Redesigning a helical minibinder against a protein from [Candida] intermedia

The target is CIC11C00000005368 from the yeast [Candida] intermedia, and the sequence used may be just one domain of it. Its site combines strands, loops and a helix, offering aromatic side chains such as F56 and W67, acidic ones such as D76 and E129, and exposed backbone around G107.

Target sequence: MGSLVELMADLAPIVSNSTLDSALIDQLEADLGTLPSQYIDLLKSANGQDITFGNFIHFKGLQPSCWASNYYDAFDEFYGLLSLRHEIEVCKEDLGTQWIPIGGSTGGNHICLCVKGPMTGQLWFWDHEQTPDFDVHKVESGMYLAADTLLDFVQKLEVNAIENENVRGVLSCELDF

The binder has 63 residues and meets this site with two helices.

Starting binder: SKAELRERLTERLAHALRKLAVYAEGIARTYREGDEIQFNFSVGAFDKTYGSAVRTLQKIRAT

Predicted starting complex, target first:
């Protein structure tokens, strides 16, 4: 995957100092099923480590959300293998088996990869607050299409994008500890 | 079950707290560097994540 790996090398200058054991990828796919090859290439390119950025980065989605009414929201990281397995476990009741949370956005939201069915390979922004807390596997009300492919998502990452007008911050929110 | 829901919400809160720490470091760093654009983005991200954390905590207290 020359184009995706080349783009990521330009965006994420942090160099991994370890070599990924291919058995870890084999085990991941044994547990989850065959994953889109672009995502496997991404994991391998960082030797299974988290990918973080030196600057604040925004993704540009294909559908707006409450967090990204102008289509832009922060994109903080792609999860490495350990983080990925952790997030899959903690989100499984919400996301089921069709989606895995492969990256992080503001507010505790995720960029999710579709791994089963006709949308396989697409990336979707998951607004974790819109998923009903008592209705597992009802994530569709909080899912917004971010990109048709992982390559397309990465091609549209921007430094210093336009500020999002529909901020879900609550500066006057009362804390009750 | 309510115990399972509370555990899920606690993990969401823990995730939000990790993000707040990242954005707080970003705020401090960009302030020192004089990078106003990155500073404003870091403050915005902190504020949005702060709101989500508070709403999550309120849900936990309601369980």
């Amino acid at each position: 995957m020359g184009s995706l790996v080349e783009l990521m090398a330009d965006l994420a200058p942090i160099v991994s100092n370890s070599t990924l054991d291919s058995a870890l990828i084999d085990q991941l796919e044994a547990d989850l099923g065959t994953l889109p090859s672009q995502y496997i290439d991404l994991l391998k390119s960082a030797n299974g480590q988290d990918i973080t950025f030196g600057n604040f980065i925004h993704f540009k989605g294909l559908q707006p959300s409450c967090w990204a009414s102008n289509y832009y929201d922060a994109f903080d990281e792609f999860y490495g293998l350990l983080s990925l397995r952790h997030e899959i476990e903690v989100c499984k009741e919400d996301l089921g088996t069709q989606w895995i949370p492969i990256g992080g956005s503001t507010g505790g939201n995720h960029i999710c990869l579709c791994v089963k069915g006709p949308m396989t390979g697409q990336l979707w922004f998951w607004d974790h607050e819109q998923t009903p807390d008592f209705d597992v596997h009802k994530v569709e009300s909080g899912m917004y299409l971010a990109a048709d492919t992982l390559l397309d998502f990465v091609q549209k990452l921007e430094v210093n994008a336009i500020e999002n007008e529909n901020v879900r911050g609550v500066l006057s929110c009362e804390l009750d500890f | 079950s309510k115990a399972e829901l509370r555990e899920r919400l606690t993990e969401r809160l823990a995730h939000a707290l990790r993000k707040l720490a990242v954005y707080a470091e970003g705020i401090a760093r960009t302030y020192r560097e004089g990078d106003e654009i990155q500073f404003n983005f870091s403050v915005g991200a902190f504020d949005k994540t702060y709101g989500s954390a508070v709403r999550t905590l309120q849900k936990i207290r309601a369980t």

Every structure and binding effect here comes from computation, and none is measured. Each step makes several replacements in the parent sequence, the best design so far, which means an outcome belongs to the whole set.

Step 1 tries R8N+H15Q+Y50W+S52T, which in the prediction seems to hurt binding badly. In the parent sequence, binder R8 forms a salt bridge with target D94, and binder S52 hydrogen-bonds to target G107, H128 and E129. Asparagine gives up the charge, and threonine adds a methyl group that may crowd the serine's niche. The variant cannot be placed reliably, so these explanations are inferences.

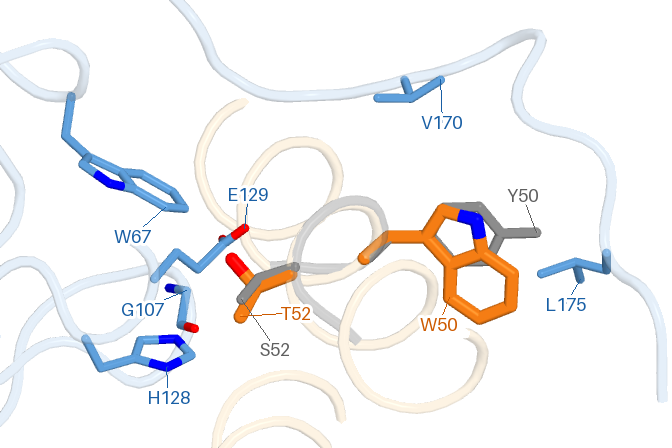
S52T and Y50W overlaid on the parent pose near target G107, H128, E129 and V170, with old side chains gray, new ones orange and target residues blue. Throughout, dashed lines are the polar contacts of just the one model drawn; some don't hold up in repeat predictions, and the text doesn't count them.

In step 2, the R29K+Q38Y+D47G+S52F variant's predicted affinity falls sharply, and no dependable pose emerges. Binder Q38 normally hydrogen-bonds to target N160 and the backbone of target F56. Tyrosine probably cannot reproduce the geometry of that amide, while phenylalanine at binder position 52 has no hydroxyl to offer.

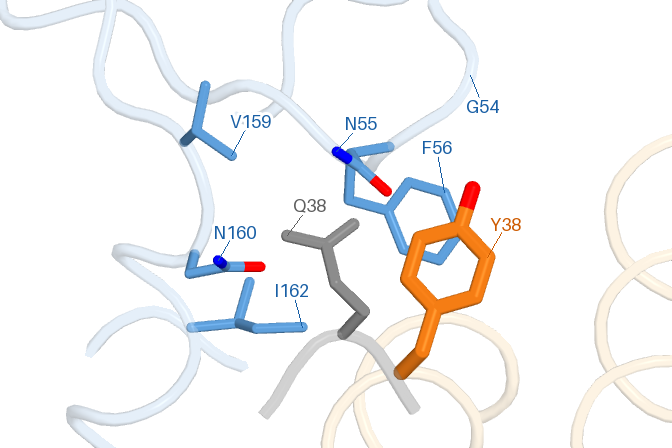
Q38Y beside target N55, F56, V159 and N160.

Step 3 makes Y23F+A45V+R55V+T56L, by the model's reckoning a far weaker binder than the parent sequence. Its placement is uncertain, but the chemistry removed is clear: the hydroxyl of binder Y23, which bonds to target D76, and the charge of binder R55, which pairs with target E129. Greasier side chains may leave those acids without partners.

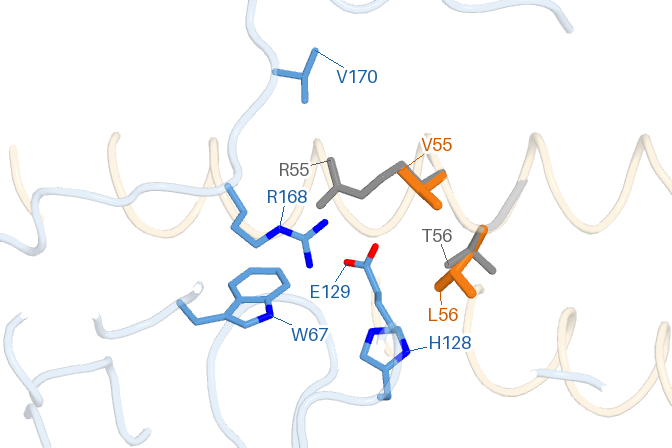
R55V and T56L overlaid on the parent pose near target H128, E129 and R168.

With E11K+F41W+S52A+R55E in step 4, the binder is expected to grip the target much worse. Binder F41 lies among target F56, H58, N160 and A161, where tryptophan could be too large. Glutamate at binder position 55 would face target E129, turning attraction into likely repulsion. Without a trustworthy pose, neither idea can be checked.

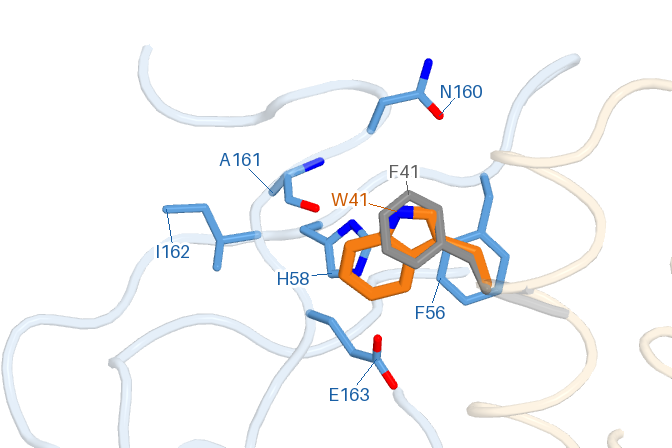
F41W overlaid on the parent pose among target F56, H58, N160 and A161.

In step 5, K19N+Q38Y+G51E+R55D shifts computed binding very unfavorably, again leaving the pose unresolved. Binder K19 bridges target D76 and E77, which a short, neutral asparagine cannot do. Together the replacements remove positive charge and add negative charge opposite an acidic surface, a plausible reason for the loss.

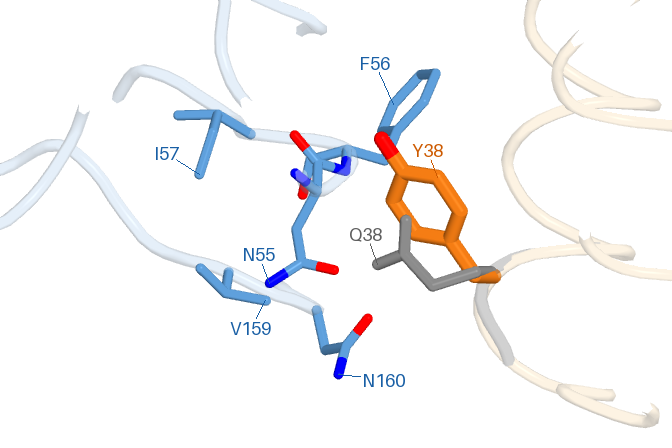
Q38Y overlaid on the parent pose near target N55, F56 and N160.

After S42A+D47N in step 6, predicted binding improves. Binder S42 only grazes target F56, whereas A42 rests against it, and a methyl group suits an aromatic face while also favoring a helix. Binder Y23 now reaches that ring too. Binder N47 makes lighter contact with target G169 than the aspartate did, though shedding a negative charge may help. Both replacements enter the parent sequence.

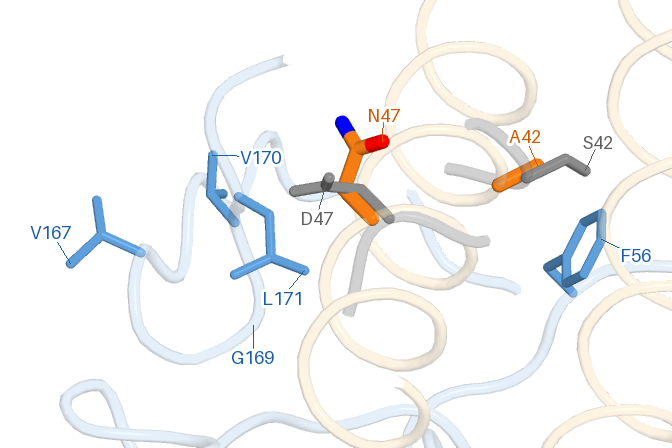
D47N and S42A with target F56, G169 and V170.

Step 7 tests E11L+R12V+Y50H+L57V, which seems to hurt modelled binding severely. Binder L11 still touches target V90, but V12 loses the arginine's hydrogen bond to the backbone of target H128. Binder Y50 and L57 both lean on target F177 in the parent sequence; H50 moves to target L171, and V57 has no lasting partner. Uncovering that ring may contribute to the drop.

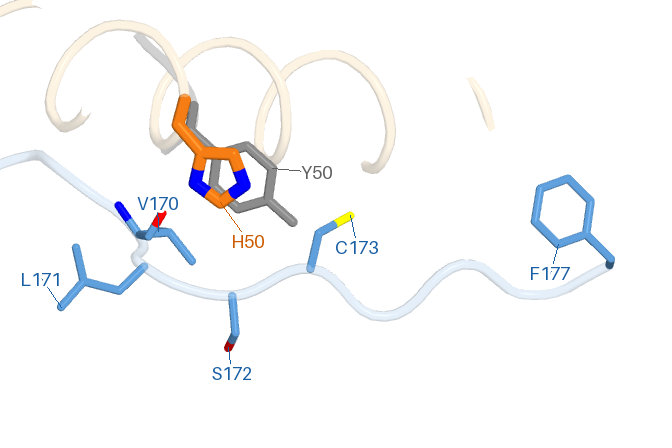
Y50H near target L171 and F177.

In step 8, the E11G+I37V variant's computed affinity decreases. Glycine at binder position 11 gives up contact with target V90 and may loosen the first helix. The shorter binder V37 touches target E163 instead of A161, probably a poorer match for a nonpolar side chain.

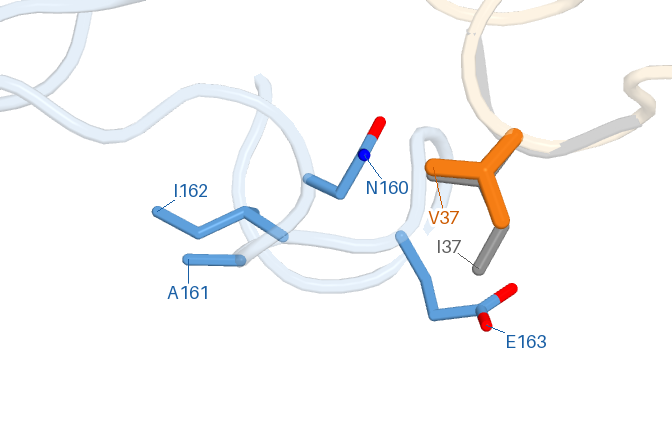
I37V beside target N160, A161 and E163.

Step 9 gives E11K+A16E+T30R+V54A, which the model rates about as good a binder as the parent sequence. Binder K11 keeps the contact with target V90, E16 gains a hydrogen bond to target H128, and R30 gains one to the backbone of target G54. Meanwhile binder A54 loses touch with target F177, and Q38 loses its bond to the backbone of target N160. Gains and losses may cancel, and the parent sequence is kept.

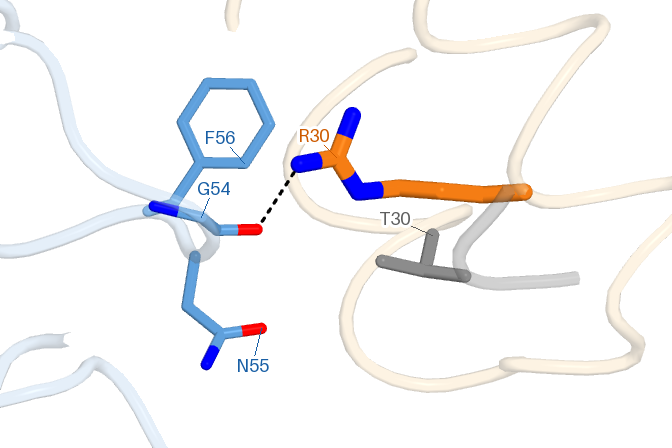
T30R next to target G54, N55 and F56.

With K19E+R29S+Q38K+S52A in step 10, the predicted grip is far worse, and the model finds no convincing placement. Binder E19 would put an acid where lysine pairs with target D76 and E77. Lysine at binder position 38 can donate hydrogen bonds but, unlike glutamine, cannot accept them, and A52 lacks the hydroxyl that engages target H128 and E129.

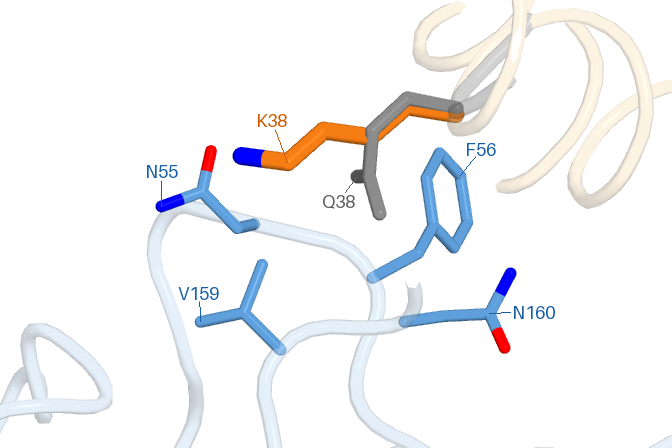
Q38K overlaid on the parent pose near target F56, V159 and N160.

In step 11, R12F+K48E+S52A+Q58V moves modelled binding steeply downward. Binder K48 lies along target W67 and T106 and forms a salt bridge with target D73, so glutamate there could be repelled. The hydrogen-bonding groups of binder R12 and S52, both directed at target H128, also disappear. The new pose is too uncertain to say which matters most.

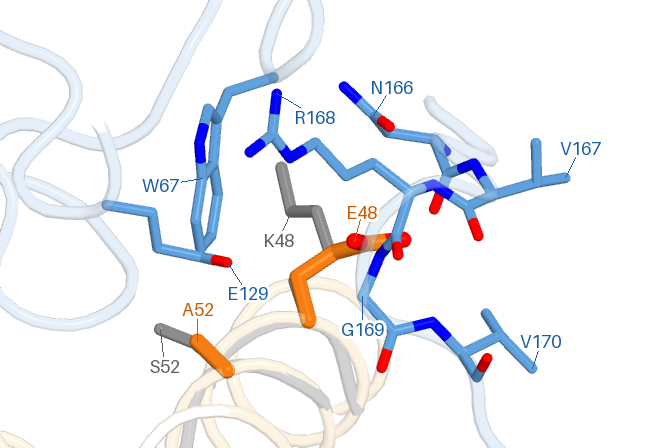
K48E and S52A overlaid on the parent pose near target W67, E129 and R168.

After F41V+A45W+K48W+L57Q in step 12, computed binding deteriorates greatly. Binder W45 spreads across target F56, I57, A74, D76 and T106, but Y23 loses its close fit against target F56 and D76, suggesting that the large ring crowds it. Binder V41 keeps only target F56, W48 keeps only target W67, and Q57 lets go of target F177. One well-connected residue need not make a better interface.

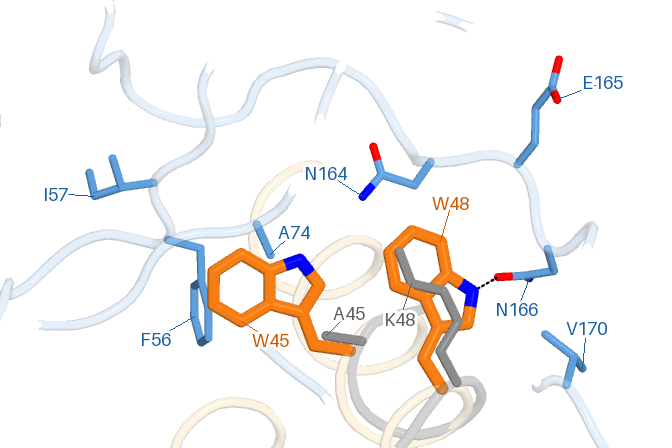
K48W and A45W with target F56, I57, A74 and V170.

Step 13 tries I37V+F41L+N47D+V54Q, which seems to hurt predicted binding. Binder L41 stays against target F56 and N160, though without an aromatic ring, and Q54 loses the valine's contact with target F177. Yet the restored binder D47 gains hydrogen bonds to the backbone of target V170 and L171. The contacts alone do not explain the decline.

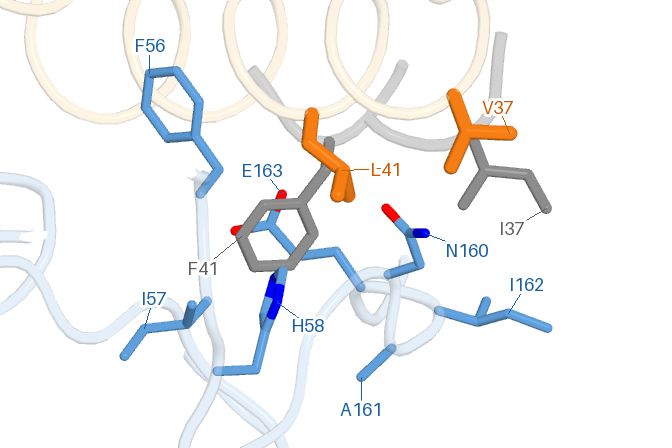
F41L and I37V near target F56, H58 and N160.

In step 14, the T49V+G51W variant's expected affinity drops a long way. Valine resembles threonine in shape, and binder V49 still sits against target G107, but it cannot make the hydrogen bond to that backbone. Binder W51 adds bulk without finding a stable partner. Binder S52 gains a bond to target G107 while losing one to target H128. The missing hydroxyl is a reasonable suspect, although the tryptophan may share the blame.

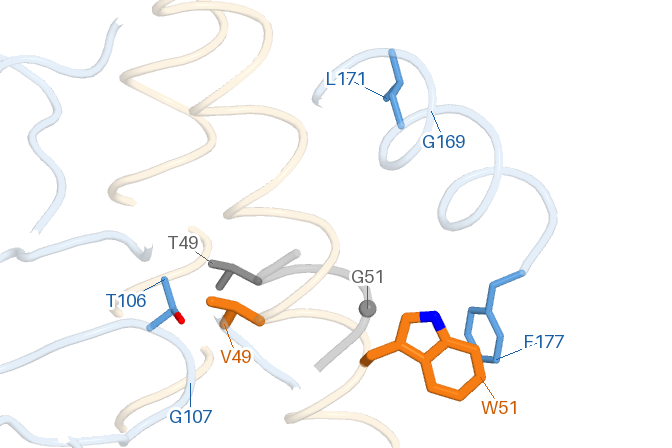
T49V and G51W with target T106, G107 and G169.

Step 15 makes R12I+H15G+A16L+K48H, by the model's reckoning a stronger binder than the parent sequence. The pose shifts. Binder I12 leaves target H128 for the nonpolar V90, and L16 settles against target G107, which alanine only brushed. Binder G15 gives up contact with target G108, perhaps making room for the shift. Binder H48 loses the lysine's salt bridge to target D73 but stays against target W67, reaches G107 and hydrogen-bonds to T106. A closer fit around this glycine-rich stretch may outweigh the lost polar contacts. All four replacements are carried forward.

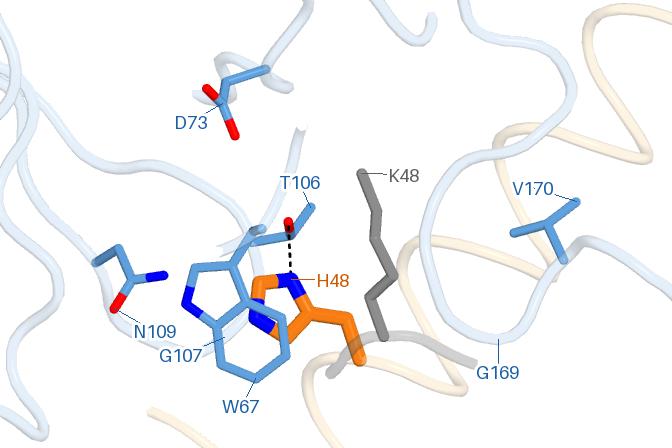
K48H among target W67, D73, T106 and G107.

With R8Y+E11Q+A42L+S52R in step 16, the binder is predicted to hold the target far less well, with no reliable pose. Tyrosine cannot replace the salt bridge from binder R8 to target D94, and L42 may be too big for the space beside target F56. Arginine at binder position 52 might look attractive next to target E129, but the serine's niche against target G107 is probably too tight for it.

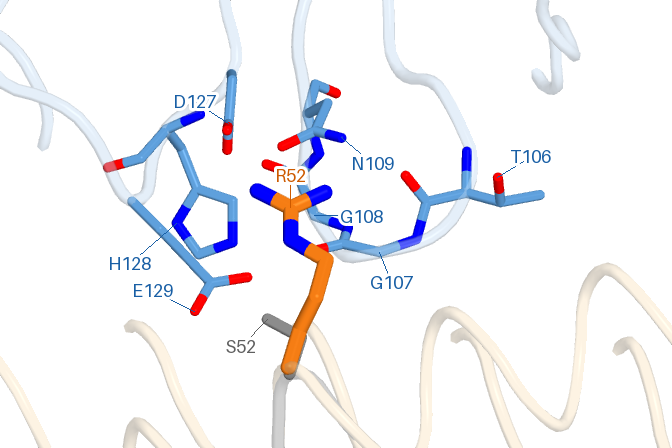
S52R overlaid on the parent pose near target G107, H128 and E129.

In step 17, I12W+Y23F shifts predicted binding heavily for the worse and leaves the placement in doubt. Binder Y23 nestles against target F56, D76 and T106, and phenylalanine keeps the ring while removing the hydrogen bond to D76. Tryptophan may also overfill the space where binder I12 meets target V90. Either change could be responsible.

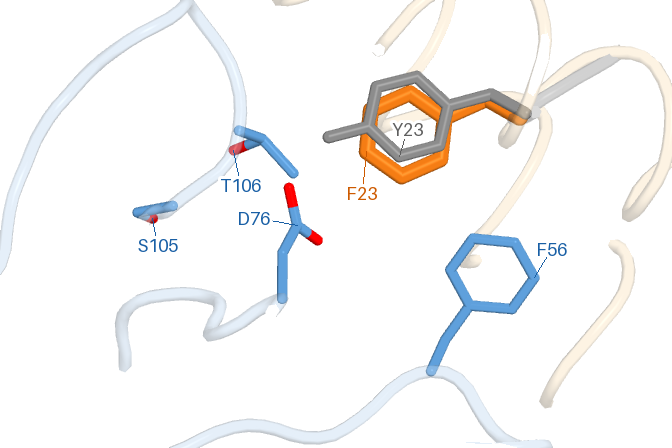
Y23F overlaid on the parent pose among target F56, D76, S105 and T106.

After L16T+N40L in step 18, modelled binding deteriorates markedly and the pose moves. Binder T16 loses the leucine's contact with target G107, while I12 comes away from target V90. Binder position 40 has no consistent target contact with either side chain. This points toward L16 as a support for the parent's pose, though an indirect effect of N40L remains possible.

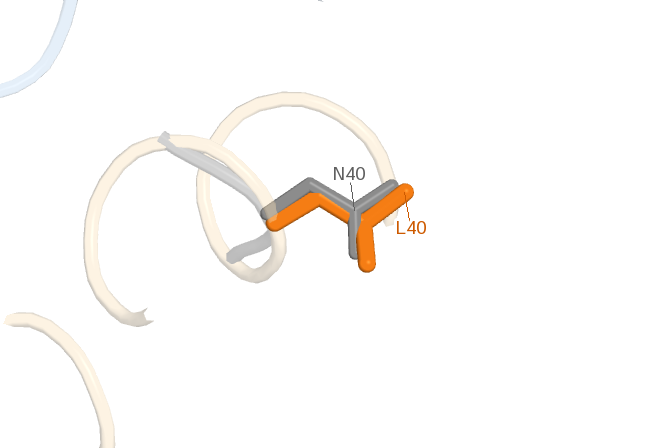
N40L with the old binder overlaid on the new pose, where no target residue is near enough to be drawn.

The best design is therefore the one from step 15, carrying R12I+H15G+A16L+S42A+D47N+K48H. It is predicted to bind far better than the start, and its interface is modelled with confidence.

Final binder: SKAELRERLTEILAGLLRKLAVYAEGIARTYREGDEIQFNFAVGAFNHTYGSAVRTLQKIRAT

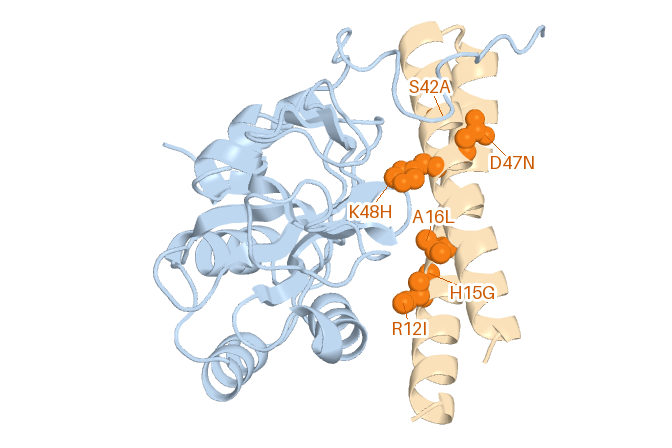
The final complex, with the target pale blue, the binder pale orange and side chains that differ from the start shown as orange spheres.

For this target, the predictions favor a close nonpolar fit framed by specific polar contacts, with the caution that no replacement is tested alone. Around target F56, they favor an aromatic binder F41, small alanines at 42 and 45, and isoleucine at 37 beside target N160. Binder Y23 supplies both a ring and a hydroxyl for target D76, and Q38 supplies an amide for the nearby loops. Around target G107, the preferred binder residues are leucine at 16, histidine at 48, and small hydroxyl-bearing side chains at 49 and 52, with binder I12 resting on target V90.

The predictions also favor keeping binder R8, K19 and R55 positive, opposite target D94, D76 and E77, and E129 respectively. Avoid acids at binder positions 19, 48 and 55, bulky residues at 42, 45 and 52, and loss of the hydroxyls at 23, 49 and 52. Every variant that replaces binder S52 loses a reliable pose, which makes that serine the most prudent residue to leave alone.